# A nanobody against a Flavobacteriales plasmid stabilization protein

The binder covers a surface of this plasmid stabilization protein made up of one face of a helix, a short strand and the neighbouring loops. Basic, polar and hydrophobic side chains all lie within it.

Target sequence: MKREVVITPRAKMEVEEIFNYLETKWNNEVKRKFSNKINSTIQLIVENPELFPISSINKKIRKVVISKQTSLFYHYNIKHIVIVSVFDTRQNPNKLKDLK

Starting nanobody (VHH): QVQLQESGGGLVQPGGSLRLSCAASGFTIIDNPMYWVRQAPEKGLEWVSTIQFEGGTTYYKESVKGRFTVSRDNAKNTLYLQMNSLKPEDAAQYYCATIGHDYYGRIRLYRGQGTQVTVSS

Modelled complex:
Amino acid sequence: MKREVVITPRAKMEVEEIFNYLETKWNNEVKRKFSNKINSTIQLIVENPELFPISSINKKIRKVVISKQTSLFYHYNIKHIVIVSVFDTRQNPNKLKDLK
Amino acid sequence: QVQLQESGGGLVQPGGSLRLSCAASGFTIIDNPMYWVRQAPEKGLEWVSTIQFEGGTTYYKESVKGRFTVSRDNAKNTLYLQMNSLKPEDAAQYYCATIGHDYYGRIRLYRGQGTQVTVSS
Repeated sequence: MKREVVITPRAKMEVEEIFNYLETKWNNEVKRKFSNKINSTIQLIVENPELFPISSINKKIRKVVISKQTSLFYHYNIKHIVIVSVFDTRQNPNKLKDLK
Repeated sequence: QVQLQESGGGLVQPGGSLRLSCAASGFTIIDNPMYWVRQAPEKGLEWVSTIQFEGGTTYYKESVKGRFTVSRDNAKNTLYLQMNSLKPEDAAQYYCATIGHDYYGRIRLYRGQGTQVTVSS
């Protein structure tokens, strides 16, 4: 694996919000399954950064649907995979326009 | 068990056409988003096309839009990729794929062995 994974402050905050919600409103098993989804998705991206579709918002940002309600957004360069957001894609798409 | 088998590849001249098929078993393609991905020599897997399970909405990589058409036959549980106006840059091993989840929530990529598309003058 040549590329290092970088998780932006925005993406870290979004993942923590989801973890807190799942732990509070559901249970630790649901939280653990979601964590496994995130980690395994990142691994697929590291192995094949061009595997997932380009998002409709930005030609450089790709989108992975990780559950019915949640998608992961990333871009990459020669050295890094950058996870820029993890959130419910049915929210206002204008929130995605400033992703870098 | 999930299985996918691609076929229909071959050698064509630039501007030619091919139709790829992907027979699926162990799951139903109507209930799952399906993807075509490809791999050129010494390159990683590259997304080509998606057909969504709800409504059958299709999406394409920009460089193939207007030339490639993804479709499915739900009764035969088979995915298709019609490739027209083929270019040398389209030469690759083509795979159909789907993304599944295991009991522990881990994302898994399922694909077949692929079918080779060669474009040469």

Nothing here has been assayed: every structure and every effect on binding is a model's prediction. Numbering runs sequentially along each chain, with no antibody scheme.

At the start, the binder's third complementarity-determining loop (CDR3) follows the target helix, while its framework residues Leu45 and Trp47 meet the target loop from Asn48 to Pro53. Each mutant is made from, and compared with, the best design so far, called the working design.

## CDR3 along the target helix

If I99W/G105H were made, would you expect a stronger or weaker binder?

Much weaker, by prediction. Binder Ile99 rests against target Phe52, and binder Gly105 shares a backbone hydrogen bond with target Lys37. The mutant cannot be placed reliably. Added bulk at either position may crowd the interface.

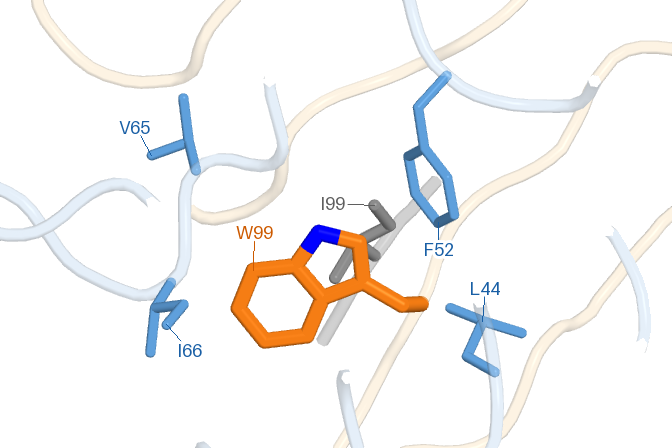
I99W, with the old side chain in gray, the new one in orange, and target Leu44, Phe52, Val65 and Ile66 in blue. Only one of the repeated predictions is pictured each time, with dashes for its possible hydrogen bonds; a bond that most other predictions lack is treated as absent in the text.

True or false: with I99V/G105L, the binder is predicted to bind less well than the working design.

True, far less well. Again no trustworthy pose emerges. Position 99 shrinks this time, so suspicion falls on the shared loss of binder Gly105, whose lack of a side chain may let it approach target Lys37.

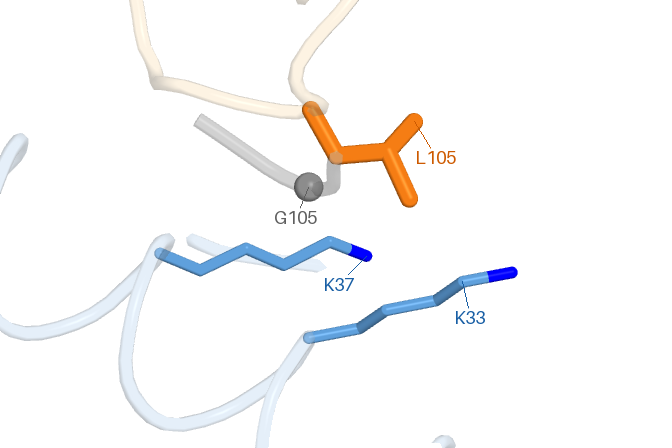
G105L beside target Lys33 and Lys37.

Could you say whether R106H/I107N tends to improve or spoil predicted binding?

It tends to improve it. Binder His106 touches target Asn36 and Ser40, as arginine did. Binder Asn107 keeps isoleucine's contacts with target Lys37 and Ser40 and adds hydrogen bonds to target Thr41 and the Ile66 backbone. Its small amide plausibly satisfies polar groups that isoleucine cannot, though the edits are not tested separately. Both enter the working design.

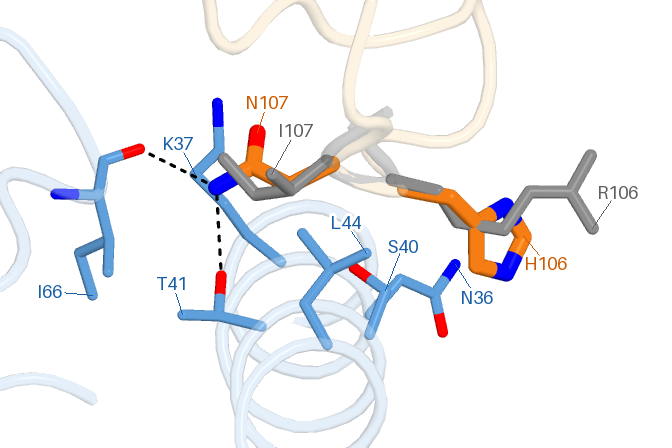
R106H/I107N with target Asn36, Lys37, Ser40, Thr41 and Ile66.

Before G100V/N107P goes on the order sheet, is it expected to hurt binding?

Yes, predicted binding suffers badly. Binder Gly100 has no steady contact to lose, whereas proline at 107 has neither asparagine's amide nor a backbone NH. That is a likely cause, but there is no dependable structure to check.

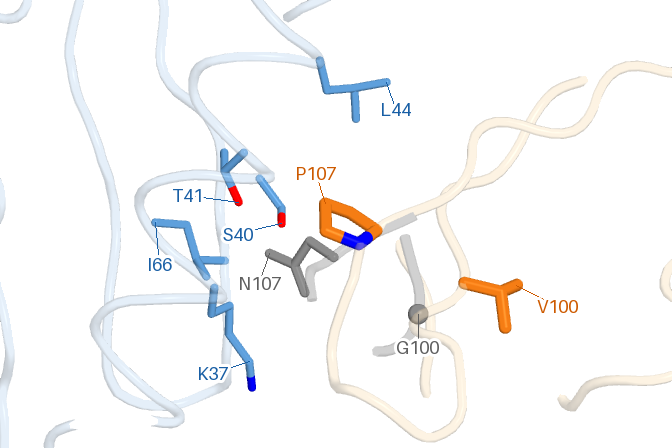
G100V/N107P near target Lys37, Ser40, Thr41 and Ile66.

Should H106R/N107K be avoided?

Yes, computed binding drops steeply, and the pose becomes uncertain. The starting binder accommodates Arg106, so Lys107 is the likelier problem. Lysine cannot accept hydrogen bonds as asparagine does, and it brings positive charge near target Lys37.

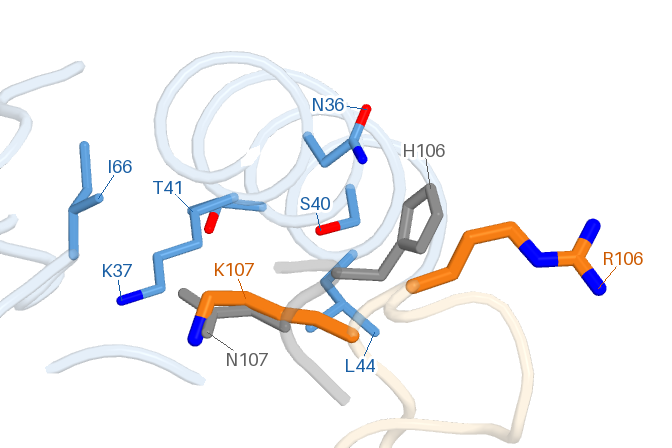
H106R/N107K among target Asn36, Lys37, Ser40 and Thr41.

Is the G100V/Y104D mutant predicted to strengthen or weaken binding?

Neither; predicted binding stays about the same. Binder Asp104 keeps the backbone bond to target Asn36 and adds a salt bridge to target Arg32, while binder Tyr35 and Phe53 gain contacts with target Phe52 and Lys68, respectively. The contacts do not explain why no benefit follows. Binder Val100 makes no steady contact and seems tolerated, which points to proline in G100V/N107P. Neither edit is kept.

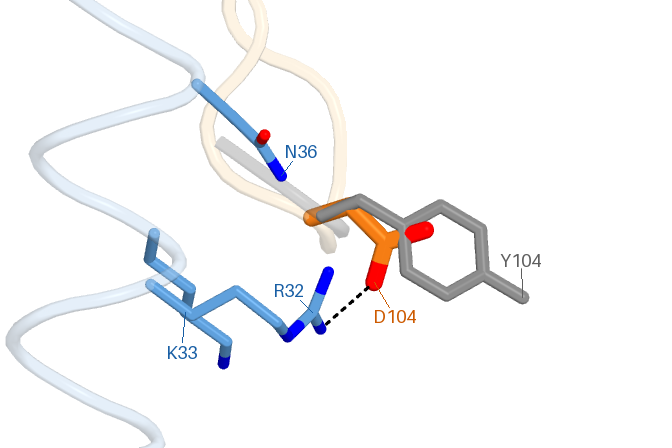
Y104D with target Arg32, Lys33 and Asn36.

With G105D/N107Q, would you call the modelled binder stronger or weaker?

Far weaker in the model. Binder Asp105 leans on target Lys33 but loses glycine's backbone bond to target Lys37. The longer Gln107 still bonds to the target Ile66 backbone but misses Thr41. Binder Leu45 also loses contacts with target Asn48 and Leu51, suggesting that the whole nanobody shifts.

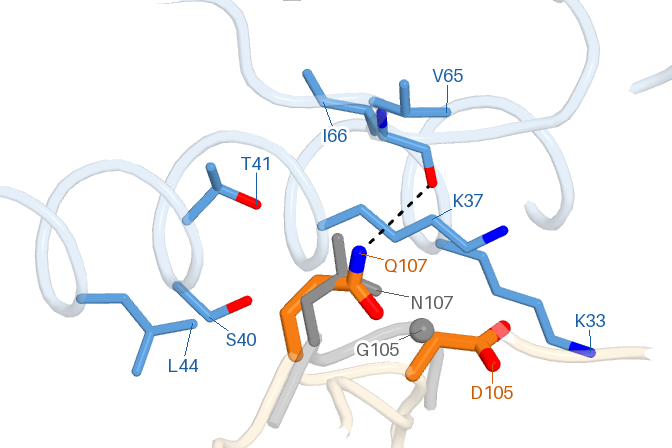
G105D/N107Q against target Lys33, Lys37, Ser40, Thr41 and Ile66.

True or false: Y104Q/L109F lowers predicted binding.

False; it is predicted to bind about as well. Binder Gln104 retains the bond to target Asn36, which needs only the binder's backbone. Binder Phe109 reaches target Leu44 as well as Leu51, and binder Phe53 meets target Lys68, without evident benefit. The working design stays as it is.

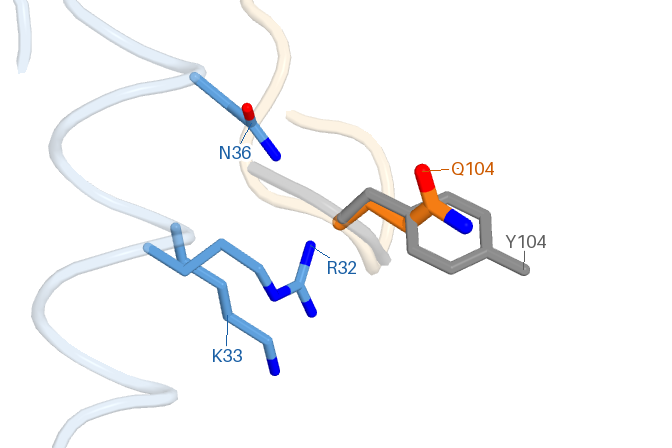
Y104Q next to target Arg32, Lys33 and Asn36.

Does G105Y/N107W tend to improve or spoil computed binding?

It spoils the prediction severely, leaving no credible pose. Large aromatic rings replace the two small binder residues that hydrogen-bond to target Lys37, Ser40 and Thr41, and there is probably too little room for them.

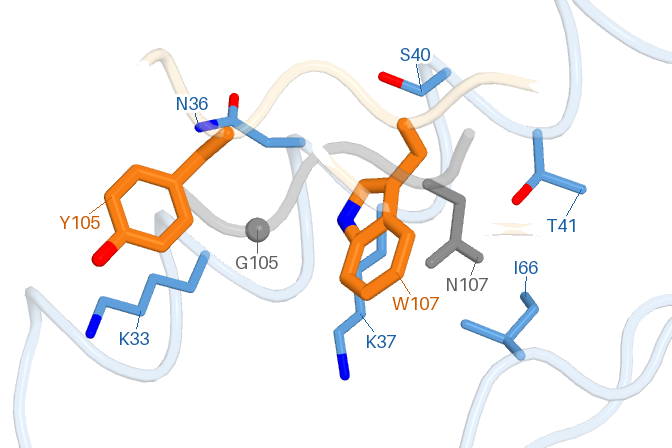
G105Y/N107W alongside target Lys33, Asn36, Lys37, Ser40 and Thr41.

## The target's loops and strand beside the helix

Before ordering Y35F/Y104H, should we expect it to hurt binding?

Yes, predicted binding suffers. Binder His104 preserves the backbone bond to target Asn36. In CDR1, however, Phe35 loses tyrosine's contact with target Pro53, and binder Leu45 loses contacts with target Asn48 and Leu51. The Tyr35 hydroxyl may help seat this side of the binder, although His104 could share the blame.

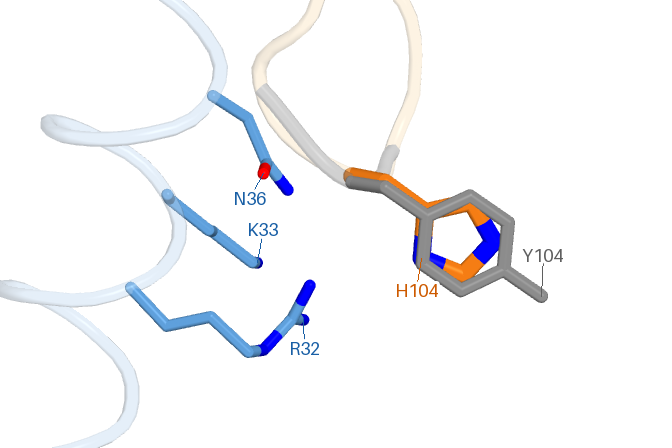
Y104H near target Arg32, Lys33 and Asn36.

Should Q52E/I99V/H101P/Y103D be avoided?

No, it boosts predicted binding. In CDR2, Gln52 only grazes target Val65, whereas Glu52 forms a salt bridge with target Lys63. Binder Val99 touches target Leu44 as well as Phe52, binder Pro101 settles against target Lys37, and binder Asp103 keeps the backbone bond to target Lys33. In CDR1, Asp31, Pro33 and Tyr35 gain contacts with target Lys68, Val65 and Phe52, respectively. Added negative charge plausibly suits this lysine-rich surface, but no single edit can be credited. All four join the working design.

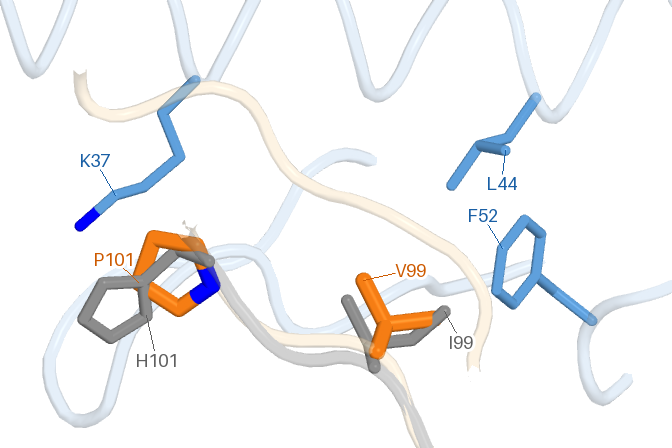
I99V/H101P with target Lys37, Leu44 and Phe52.

If P33V/Y104D/N107Q/R108I were made, would you predict a stronger or weaker binder?

Weaker, according to the model. Binder Gln107 lacks asparagine's bonds to target Thr41 and Ile66, and binder positions 103 and 104 lose their backbone bonds to the helix. Binder Val33 still touches target Val65, and binder Ile108, like arginine, only brushes target Leu44. A loosened CDR3 seems the likeliest explanation.

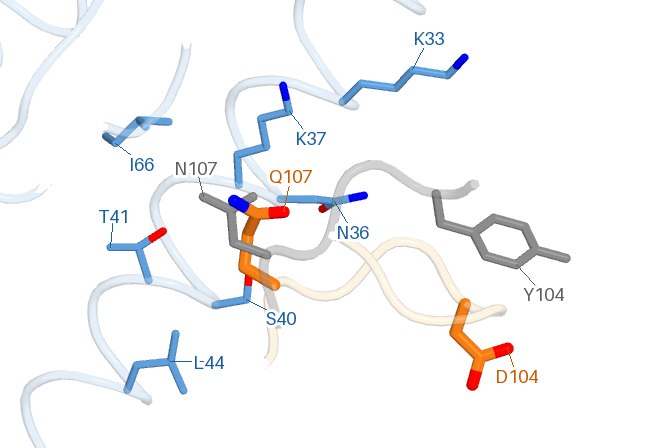
Y104D/N107Q beside target Lys33, Asn36, Ser40, Thr41 and Ile66.

True or false: with N107A/R108I, predicted binding falls short of the working design.

True, it is expected to bind less well. Binder Ala107 keeps the backbone bond to target Ser40, but its methyl group cannot hydrogen-bond to target Thr41 or Ile66. Binder Ile108 makes no lasting contact. Fitting into the space at 107 is apparently not enough.

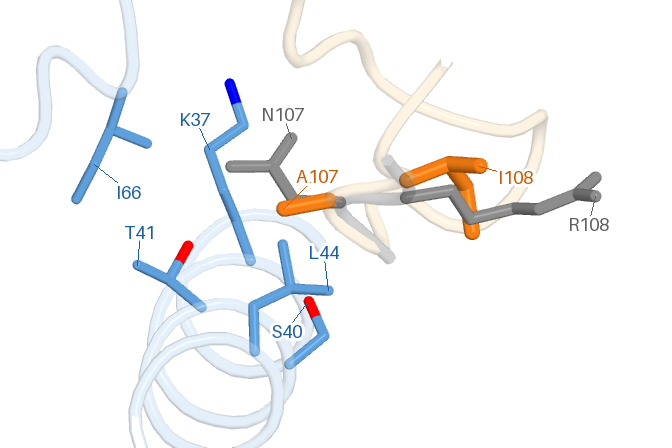
N107A/R108I near target Ser40, Thr41, Leu44 and Ile66.

Can you tell whether V99I/P101H/H106R/N107R tends to improve or spoil modelled binding?

It tends to spoil it in the model. Binder Ile99 keeps valine's partners, and binder Arg107 still bonds to target Thr41 while trading the target Ile66 backbone for that of Val65. Binder His101 and Arg106 let go of target Lys37 and Ser40, respectively, and the bridge from binder Asp31 to target Lys68 disappears. Two added arginines may also sit poorly on a basic surface.

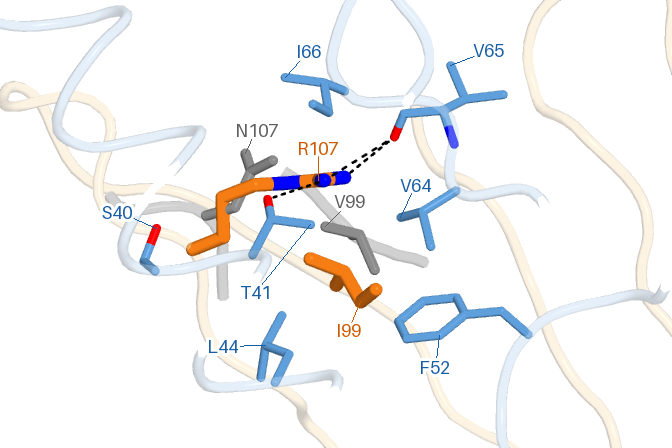
V99I/N107R among target Thr41, Leu44, Phe52, Val65 and Ile66.

## The three CDRs across the site

Before I29F/E54G/Y104D/N107Q is ordered, does the model say it hurts binding?

Yes, predicted binding suffers greatly. Binder positions 29 and 54 have no steady contact before or after. Binder Gln107 again misses target Thr41 and Ile66, and binder Asp104 loses target Asn36. Binder Trp47 also gives up its backbone bond to target Glu50. New contacts from binder Thr50 and Tyr59 apparently cannot compensate.

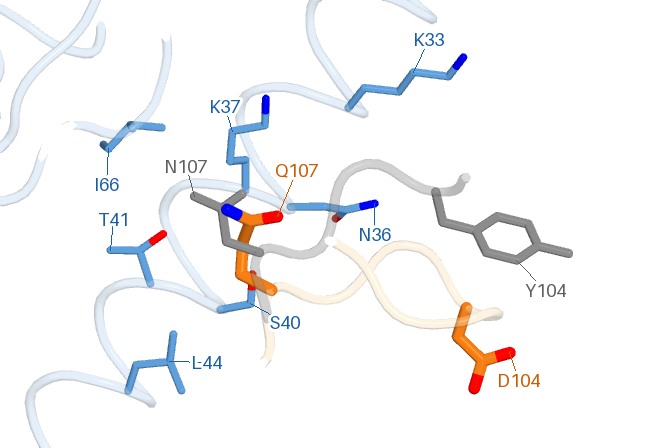
Y104D/N107Q with target Asn36, Lys37, Ser40, Thr41 and Ile66.

Should T50W/E54Y/V99M/H106N be avoided?

Yes, computed binding drops. Binder Trp50 spreads over target Pro53, Lys63 and Val65, binder Tyr54 hydrogen-bonds to target Lys68, and binder Met99 extends to target Val64 and Ile66. However, binder Asn106, Asp31 and Tyr35 lose contacts with target Asn36, Lys68 and Phe52, respectively. The larger side chains may displace interactions worth more than those they add.

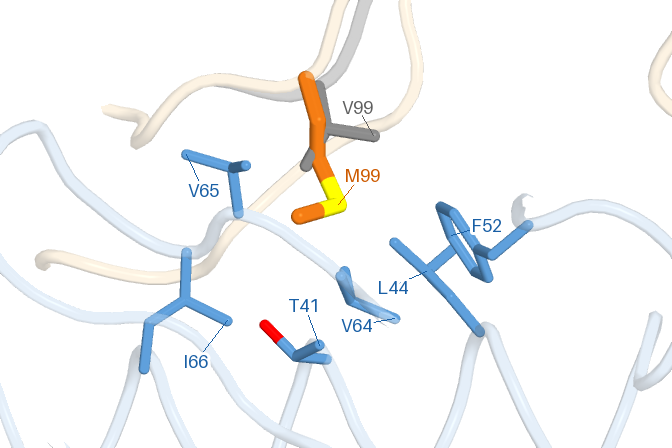
V99M against target Leu44, Phe52, Val64 and Ile66.

Is the P33V/Y104D mutant predicted to strengthen or weaken binding?

It is predicted to strengthen it. Binder Val33 rests on target Val65, as proline did, and binder Asp104 adds a salt bridge to target Arg32 while keeping its bond to target Asn36. The same bridge brings no net gain in G100V/Y104D, so Val33 or the intervening edits may matter. Both edits enter the working design. Comparison with P33V/Y104D/N107Q/R108I now places that mutant's setback on N107Q/R108I.

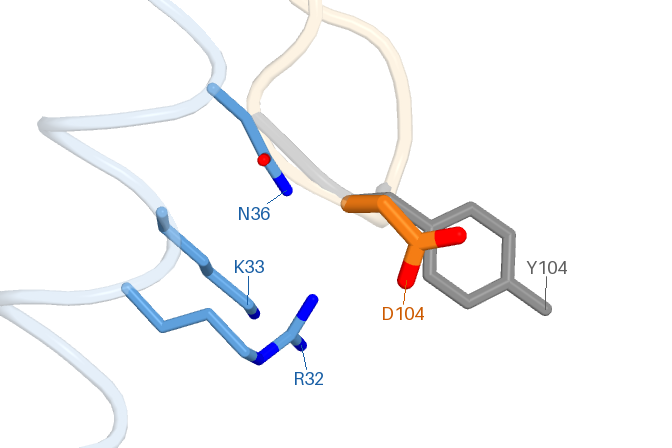
Y104D alongside target Arg32, Lys33 and Asn36.

With D103Y/D104Y/H106R/N107V, would you expect a stronger or weaker binder?

Far weaker, by prediction. Binder Tyr103 loses the backbone bond to target Lys33, binder Tyr104 loses the bonds to target Arg32 and Asn36, and binder Arg106 scarcely reaches target Ser40. Binder Val107 touches target Ile66 but offers no side-chain hydrogen bonds. Together, the edits seem to undo much of CDR3's polar hold on the helix.

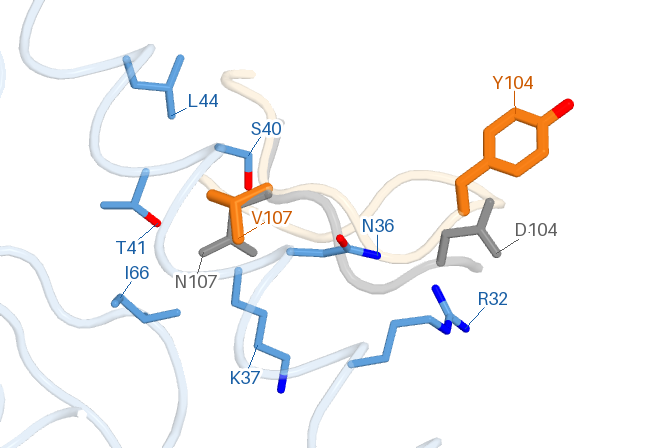
D104Y/N107V near target Arg32, Asn36, Ser40, Thr41 and Ile66.

## The whole interface

The best design overall carries P33V/Q52E/I99V/H101P/Y103D/Y104D/R106H/I107N. It is predicted to bind far better than the starting nanobody, and its interface is modelled with confidence.

Final sequence: QVQLQESGGGLVQPGGSLRLSCAASGFTIIDNVMYWVRQAPEKGLEWVSTIEFEGGTTYYKESVKGRFTVSRDNAKNTLYLQMNSLKPEDAAQYYCATVGPDDDGHNRLYRGQGTQVTVSS

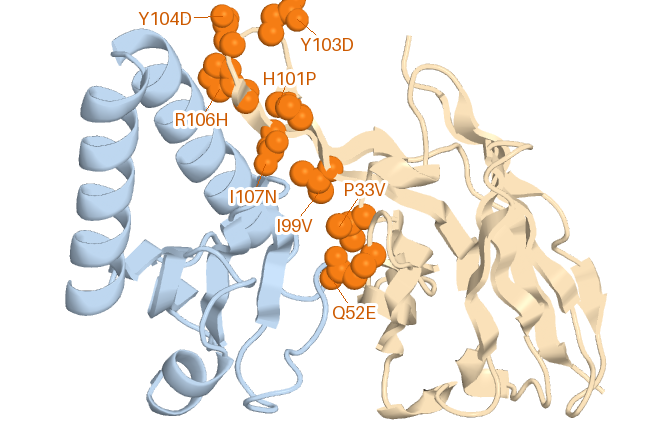
The final complex, with the target in pale blue, the binder in pale orange and the side chains that differ from the start as orange spheres.

Along the target helix, the predictions favor a close-lying CDR3 whose backbone at 103, 104, 105 and 107 bonds to target Lys33, Asn36, Lys37 and Ser40. They prefer glycine at 105, histidine at 106 and asparagine at 107, where the short amide links target Thr41 to the Ile66 backbone. Every mutant replacing one of these three fares worse, though always alongside other edits.

On the hydrophobic patch, they favor moderately sized binder residues, Val99 and Leu109, against target Leu44, Leu51 and Phe52. Binder Tyr35, Val37, Leu45 and Trp47 cover the adjoining loop, and binder Val33 sits on target Val65. Around this patch they favor acids, with binder Asp104 facing target Arg32, binder Glu52 facing target Lys63, and binder Asp31 and Glu54 facing target Lys68.

The predictions argue against adding a side chain at 105, exchanging the asparagine at 107 even for glutamine, putting more positive charge in CDR3, and adding bulk that gains contacts at the expense of existing ones.